# Nanobody replacements against a Neobacillus PAS domain S-box protein

The target was a PAS domain S-box protein from Neobacillus, possibly a single domain of it: MVSNIGQARIKKRELLEVFIKEFTKNNNSLLESQDSIFVIEFNGYLIFLNQTCTSLSGYTAEEAQTLSFLKLVSLDDIDKVYNHFLKTVEGNIQCFDCEIINKNGQRIEIHITKTPIIVDGEFVGVLAKANNQSKR

The starting nanobody, numbered sequentially along its chain, was: QVQLQESGGGLVQAGGSLRLSCAASGTTDEIVFMGWYRQAPGKEREFVATIADGGDAYYADSVKGRFTISRDNAKNTVYLQMNSLKPEDTAVYYCAVLELGGKLRVYWGQGTQVTVSS

Structure prediction before any mutation:
Amino acid sequence: MVSNIGQARIKKRELLEVFIKEFTKNNNSLLESQDSIFVIEFNGYLIFLNQTCTSLSGYTAEEAQTLSFLKLVSLDDIDKVYNHFLKTVEGNIQCFDCEIINKNGQRIEIHITKTPIIVDGEFVGVLAKANNQSKR
Amino acid sequence: QVQLQESGGGLVQAGGSLRLSCAASGTTDEIVFMGWYRQAPGKEREFVATIADGGDAYYADSVKGRFTISRDNAKNTVYLQMNSLKPEDTAVYYCAVLELGGKLRVYWGQGTQVTVSS
């Protein structure tokens, strides 16, 4: 018998995958914009990235799916980014600036908006939109 | 509901070490992050470290290299090994967990005092 803990994770993953499918179907112009769009799964791992996000971060979509959202964050900003994630989990939209370090070691300043993804009253993940402030 | 029990605080000389523990009990869904915050008198509670269920650990800049967070998923317990302690580390240390339930919830412990004398 699969444990009750494992079943909750599977169900939330399935709800999130349905959301991502519908989101990508209905938001093509946003996904092709100059903004990085990505989805953080309920356990902190990246599950979706648009092309702008893969270009900025230097990670392919496959590589990123093994990465926590904190992996790219500079040491000075780990606390800020994690605290904002906890507030987003609690249902609050969060906007803030932070510094990431991409795969090539470049420091990039971003402005990021994190929006909770709620499906049937359940938090299943975070939708994130980031702009590169270093080149704007 | 998740209940958190911290232990391991105390008084220690500067340069010394302490190991904090926090056990989560009760009927729980998956605990996806376990971590530590601290609060010194008259200051805001601040992040210290967090560890994901897969073992990836993240630290505040002020403690990186001196503190090590770890977790035992079978026991739902998180540990904080604190080395090279400084008087500035004096605070009440709080365990915090993020539980994956019907609603994701952050649970907080009662706190354990760490005092570092010079």

All structures and binding effects described here were predicted by computation, and none was measured in a laboratory.

1. The first mutant carried L98F in CDR3, where leucine had rested against target V89. It was a much poorer predicted binder than the starting design, which remained the reference. The phenylalanine lay on target F85 and L86 instead, suggesting that the larger ring could not settle where leucine had.

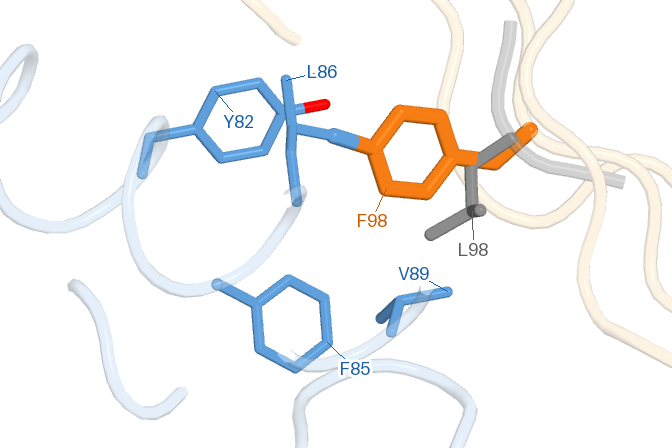
L98F beside target Y82, F85, L86 and V89, with the old side chain gray, the new one orange and target residues blue. Here and below, any dashes link polar atoms that lie close in one sampled model; the text counts only contacts that most of the models share.

2. D53N in CDR2 came together with L100P in CDR3. The aspartate had formed a salt bridge with target R9, and the leucine had touched target R9, K12 and F42. The pair made a far poorer predicted binder. Asparagine found no steady partner, while proline kept F42 and made a backbone hydrogen bond to K12. Losing the salt bridge may have been costly, but the two effects could not be separated.

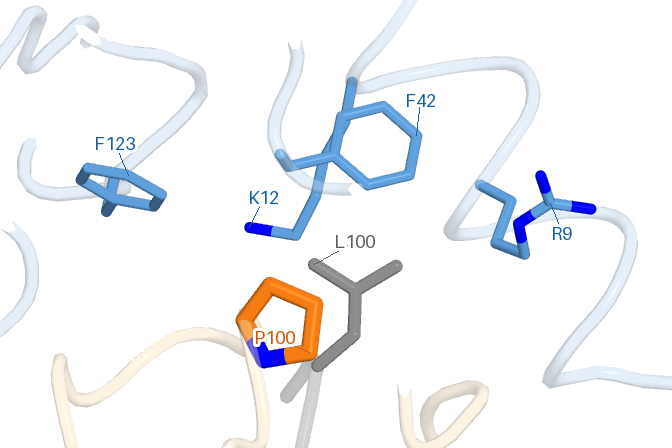
L100P with target R9, K12, F42 and F123.

3. Y58D replaced a CDR2 tyrosine that hydrogen-bonded to target S68 and lay against L70 and I78. This mutant was a much poorer predicted binder. It could not be placed reliably on the target, plausibly because a short, charged side chain was ill suited to covering those hydrophobic residues.

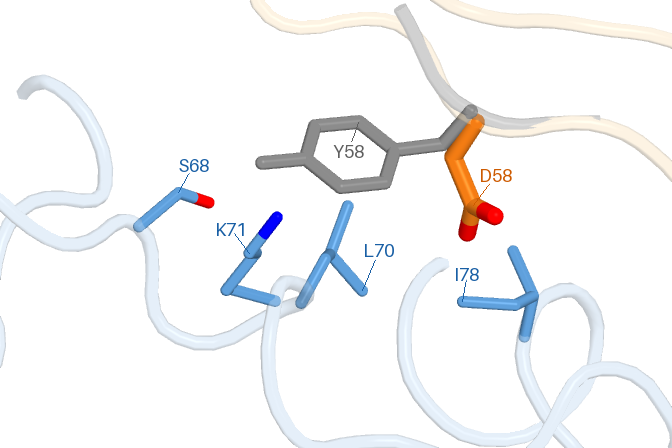
Y58D overlaid on the reference pose, with target S68, L70, K71 and I78.

4. In CDR1, V32L lengthened a side chain that touched target N43. As a predicted binder, the mutant was about level with the reference, so valine stayed. Leucine met the same asparagine, and its extra carbon apparently added nothing useful.

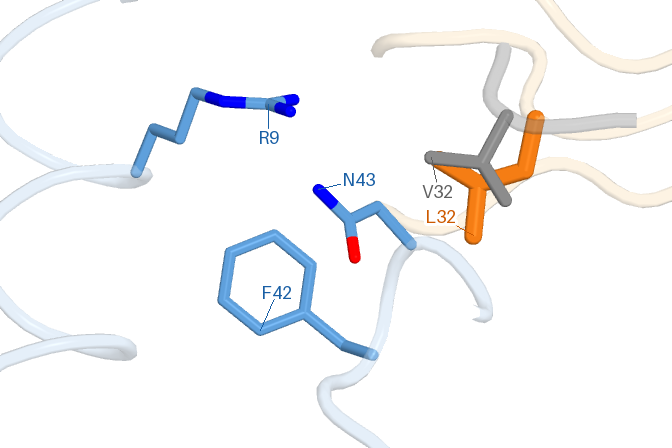
V32L near target R9, F42 and N43.

5. Next door, F33V removed a ring that sat against target G44, Y82 and F85. A far poorer predicted binder resulted, with no dependable binding orientation. Valine was probably too small to fill the space beside the target's aromatic rings.

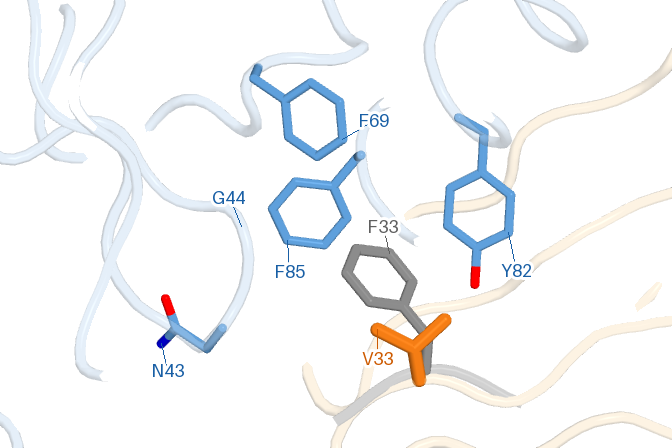
F33V superimposed on the reference pose, with target N43, G44, F69, Y82 and F85.

6. F33I and Y58V exchanged two rings for branched aliphatic side chains. The phenylalanine had contacted target G44, Y82 and F85, and the tyrosine target S68, L70 and I78. The double mutant was a much poorer predicted binder, and its placement was uncertain. Hydrophobicity alone seemed insufficient at one or both positions.

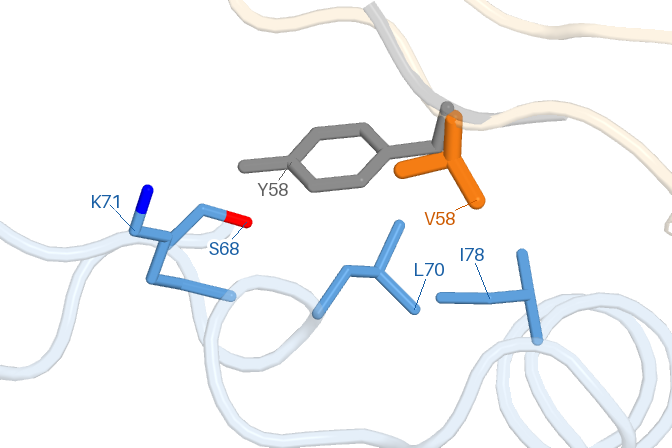
Y58V overlaid on the reference pose, with target S68, L70, K71 and I78.

7. F33L and Y58F altered the same pair, which faced target G44, Y82 and F85 and target S68, L70 and I78, respectively. This was a poorer predicted binder than the reference. Leucine retained only F85, while phenylalanine touched S68, L70 and K71 but gave up I78 and the hydrogen bond. Keeping a ring at binder position 58 may have limited the damage, though neither replacement was tested alone.

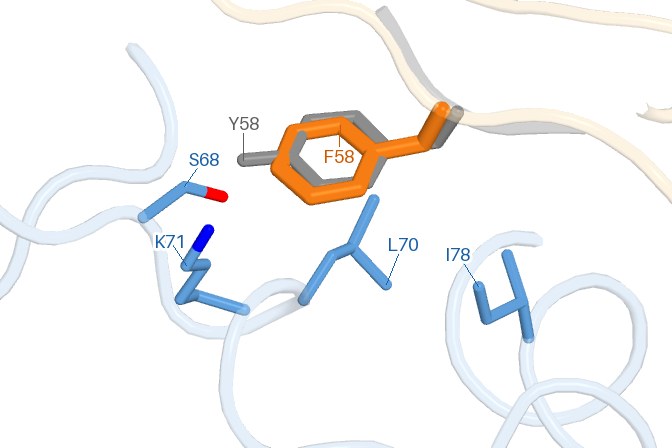
Y58F against target S68, L70, K71 and I78.

8. Y58T put a small hydroxyl-bearing residue in place of the tyrosine that bonded to target S68 and covered L70 and I78. The mutant proved a far poorer predicted binder. No convincing complex emerged, so a hydroxyl evidently could not substitute for the ring's reach and surface.

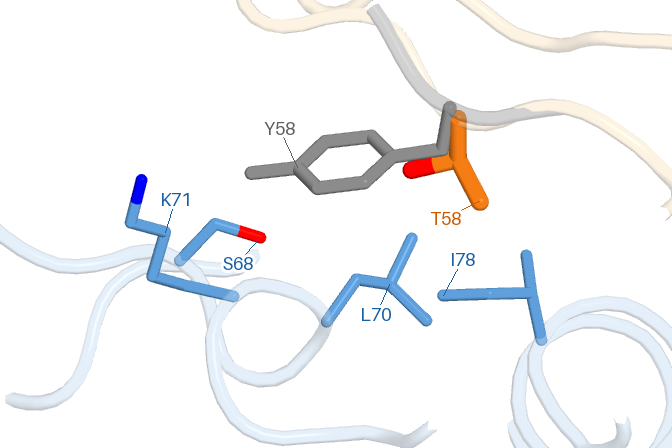
Y58T laid onto the reference pose, with target S68, L70, K71 and I78.

9. G101D added an acidic side chain in CDR3, where glycine made a backbone hydrogen bond to target K12. It gave a poorer predicted binder. Despite its complementary charge, the aspartate held no lasting contact with the lysine or any other target residue. Perhaps the bond depended on a backbone shape that glycine adopts more easily.

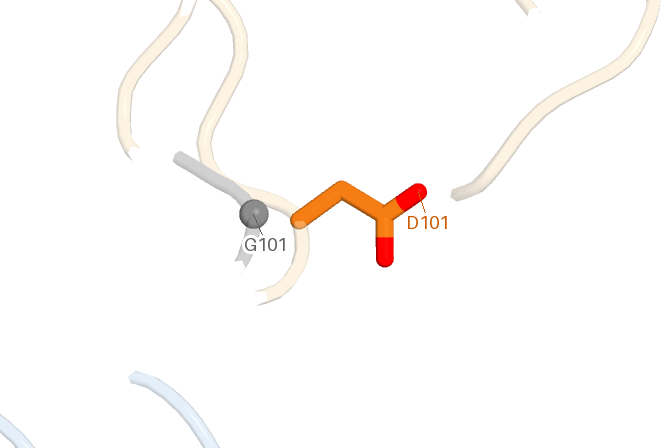
G101D, with no target residue close enough to be drawn.

10. L100Y introduced a ring where leucine touched target R9, K12 and F42. The result was a poorer predicted binder. Tyrosine kept K12 and F42 but not R9, and binder G101 lost its backbone bond to K12, suggesting that the added bulk displaced the loop.

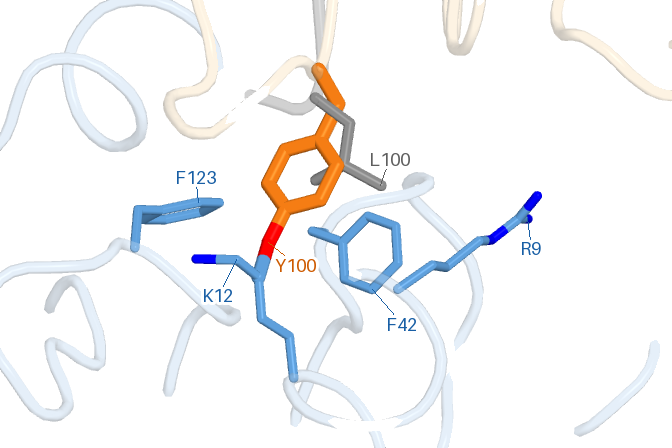
L100Y among target R9, K12, F42 and F123.

11. E30D and L100V each shortened a side chain. The CDR1 glutamate had touched target I5 and formed a salt bridge with R9, while the leucine lay against target R9, K12 and F42. This mutant was a better predicted binder and became the reference. Aspartate preserved the salt bridge, and valine kept F42 and took over the backbone bond to K12 from binder G101. Binder D29, L98 and R105 picked up target I5, F85 and V89, respectively, while binder L104 left target V89 and F123. The loops seemed to have resettled, though neither replacement could be credited alone.

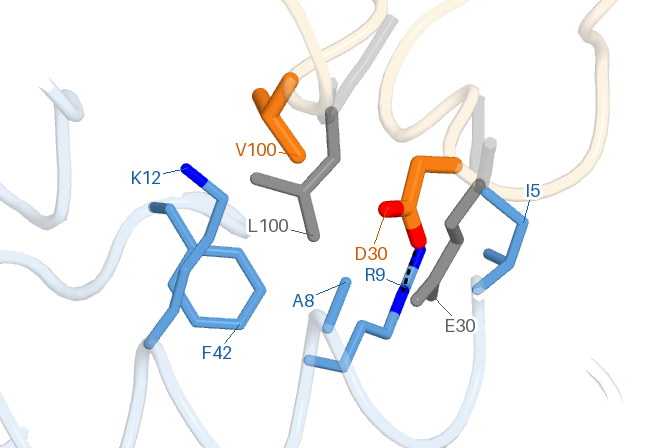
L100V and E30D with target I5, A8, R9, K12 and F42.

12. L104P changed a CDR3 leucine that now had no steady contact with the target. A better predicted binder resulted, and it was carried forward as the reference. Proline restored the contacts with target V89 and F123, although binder L98 left target F85 and binder R105 left V89. Its ring restricts the backbone and may have held the loop against this hydrophobic patch.

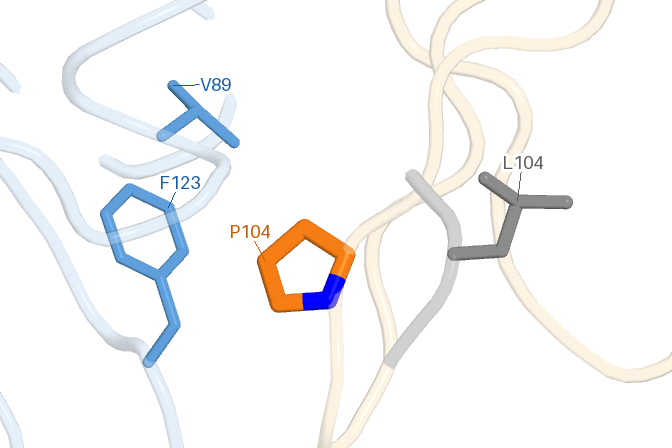
L104P beside target V89 and F123, with the previous binder laid onto the new pose.

13. Y58K substituted lysine for the tyrosine that bonded to target S68 and rested on L70 and I78. It was a much poorer predicted binder and had no well-defined position on the target. Lysine has length, but a flexible, charged chain presumably could not reproduce a flat aromatic face.

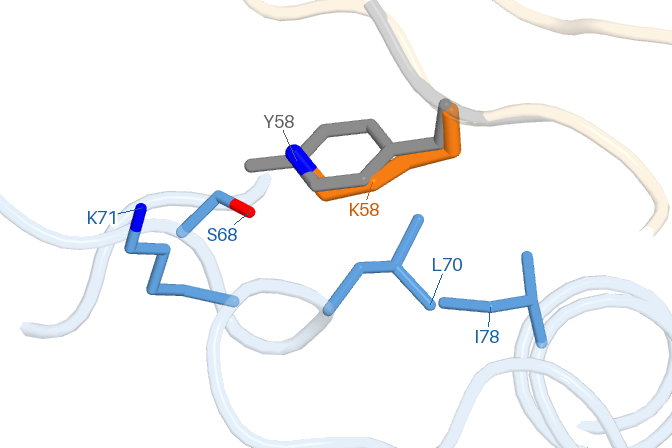
Y58K superimposed on the reference pose, with target S68, L70, K71 and I78.

14. D29F replaced a CDR1 aspartate that only grazed target I5. The mutant, a better predicted binder, became the new reference. Phenylalanine also just brushed I5, while binder A52 gained a contact with target Y45. The local contacts did not explain the improvement.

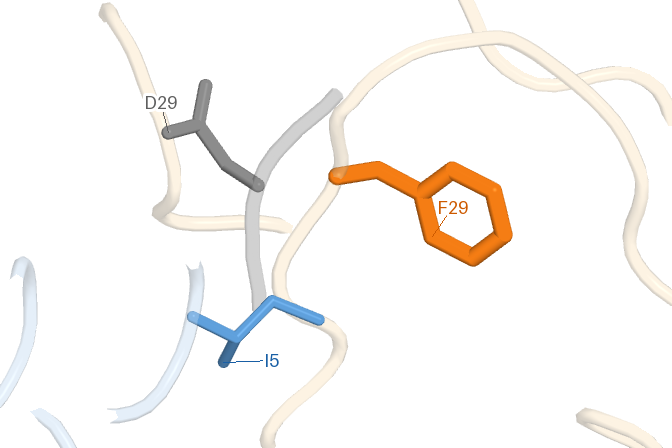
D29F near target I5.

15. T50A in CDR2 was combined with R105D in CDR3. The threonine had both leaned on and hydrogen-bonded to target Y82, and the arginine had made marginal contact with target E90. Together they gave a far poorer predicted binder. Alanine still touched Y82 but lacked the bond, aspartate brought a negative charge near E90, and binder V106 lost its backbone bond to that glutamate. Both the missing bonds and charge repulsion could have contributed.

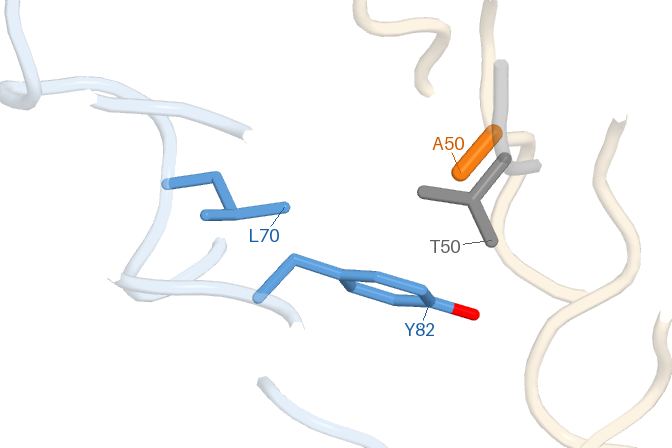
T50A with target L70 and Y82.

16. L98I moved the branch point of a side chain that by now contacted target F85, L86 and V89. The mutant was a poorer predicted binder. Isoleucine kept those partners and added target Y82, so lost contacts were not the explanation. Branching next to the backbone may have fitted less comfortably.

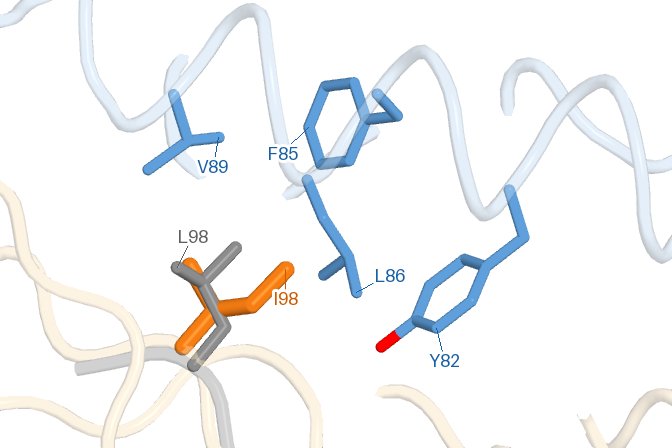
L98I against target Y82, F85, L86 and V89.

17. P104L returned the original leucine to the position where proline lay on target V89 and F123. The reversal produced a much poorer predicted binder. Leucine reached both residues, but binder A52 and D56 no longer packed against target Y45, and binder L98 lost target L86. This supported the idea that proline helped by shaping the loop.

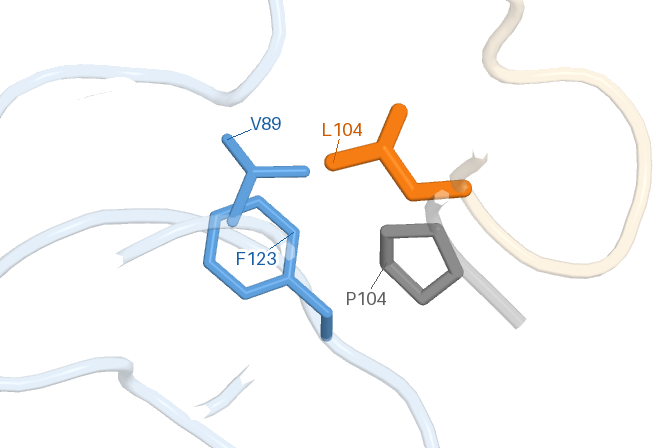
P104L beside target V89 and F123.

18. Y58I replaced the tyrosine, which hydrogen-bonded to target S68 and now lay across S68, L70, K71 and I78. This was a far poorer predicted binder. Isoleucine held L70, K71 and I78 but lost S68, and contacts with target F69, Y45 and L75 disappeared elsewhere. The tyrosine probably helped to seat the wider interface.

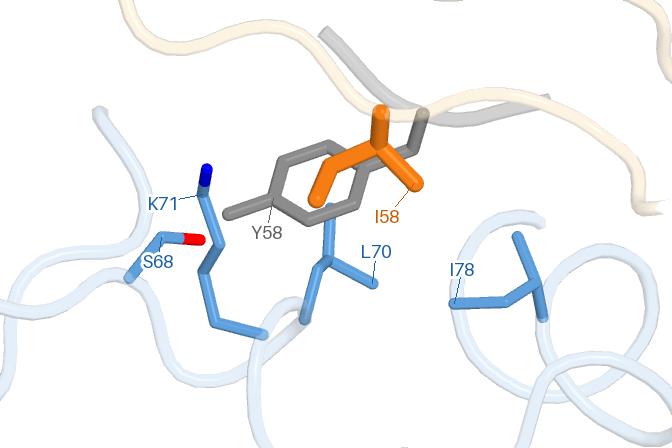
Y58I with target S68, L70, K71 and I78.

The best design was mutant 14, which carried D29F, E30D, L100V and L104P. It was a far better predicted binder than the starting nanobody and had a confidently modelled interface.

Its sequence was: QVQLQESGGGLVQAGGSLRLSCAASGTTFDIVFMGWYRQAPGKEREFVATIADGGDAYYADSVKGRFTISRDNAKNTVYLQMNSLKPEDTAVYYCAVLEVGGKPRVYWGQGTQVTVSS

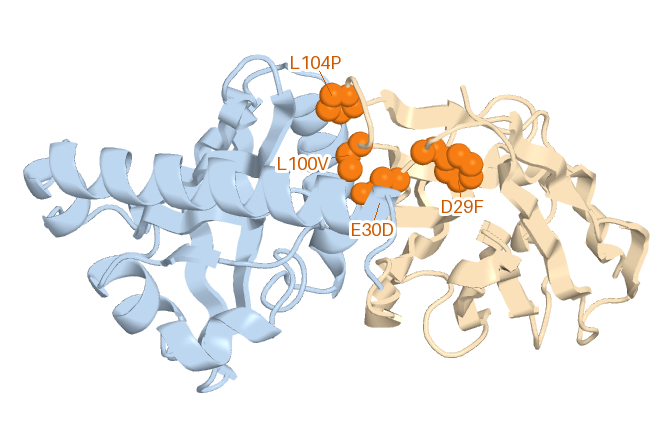
The final complex, with the target pale blue, the binder pale orange and the side chains changed by D29F, E30D, L100V and L104P as orange spheres.

Against this target, the predictions favored two aromatic anchors on the binder: F33 against target Y82 and F85, and Y58 across target L70 and I78 with a hydrogen bond to S68. In CDR3 they preferred leucine at 98 on the target's F85, L86 and V89 patch, and proline at 104 beside target V89 and F123. A compact valine at binder position 100, paired with aspartate at 30, was also favored, as was phenylalanine at 29 for reasons that remained unclear.

The favored polar arrangement placed binder D30 and D53 against target R9, binder T50 on target Y82, and CDR3 backbone bonds on target K12 and E90. Framework residues Y37 and F47 also contacted the target but were never varied. The predictions argued against giving up either aromatic anchor, putting rings at binder positions 98 or 100, using isoleucine at 98 or putting aspartate at 101. With less certainty, since these changes came in pairs, they also disfavored neutralizing binder D53, removing the hydroxyl of binder T50 and placing an acid beside target E90.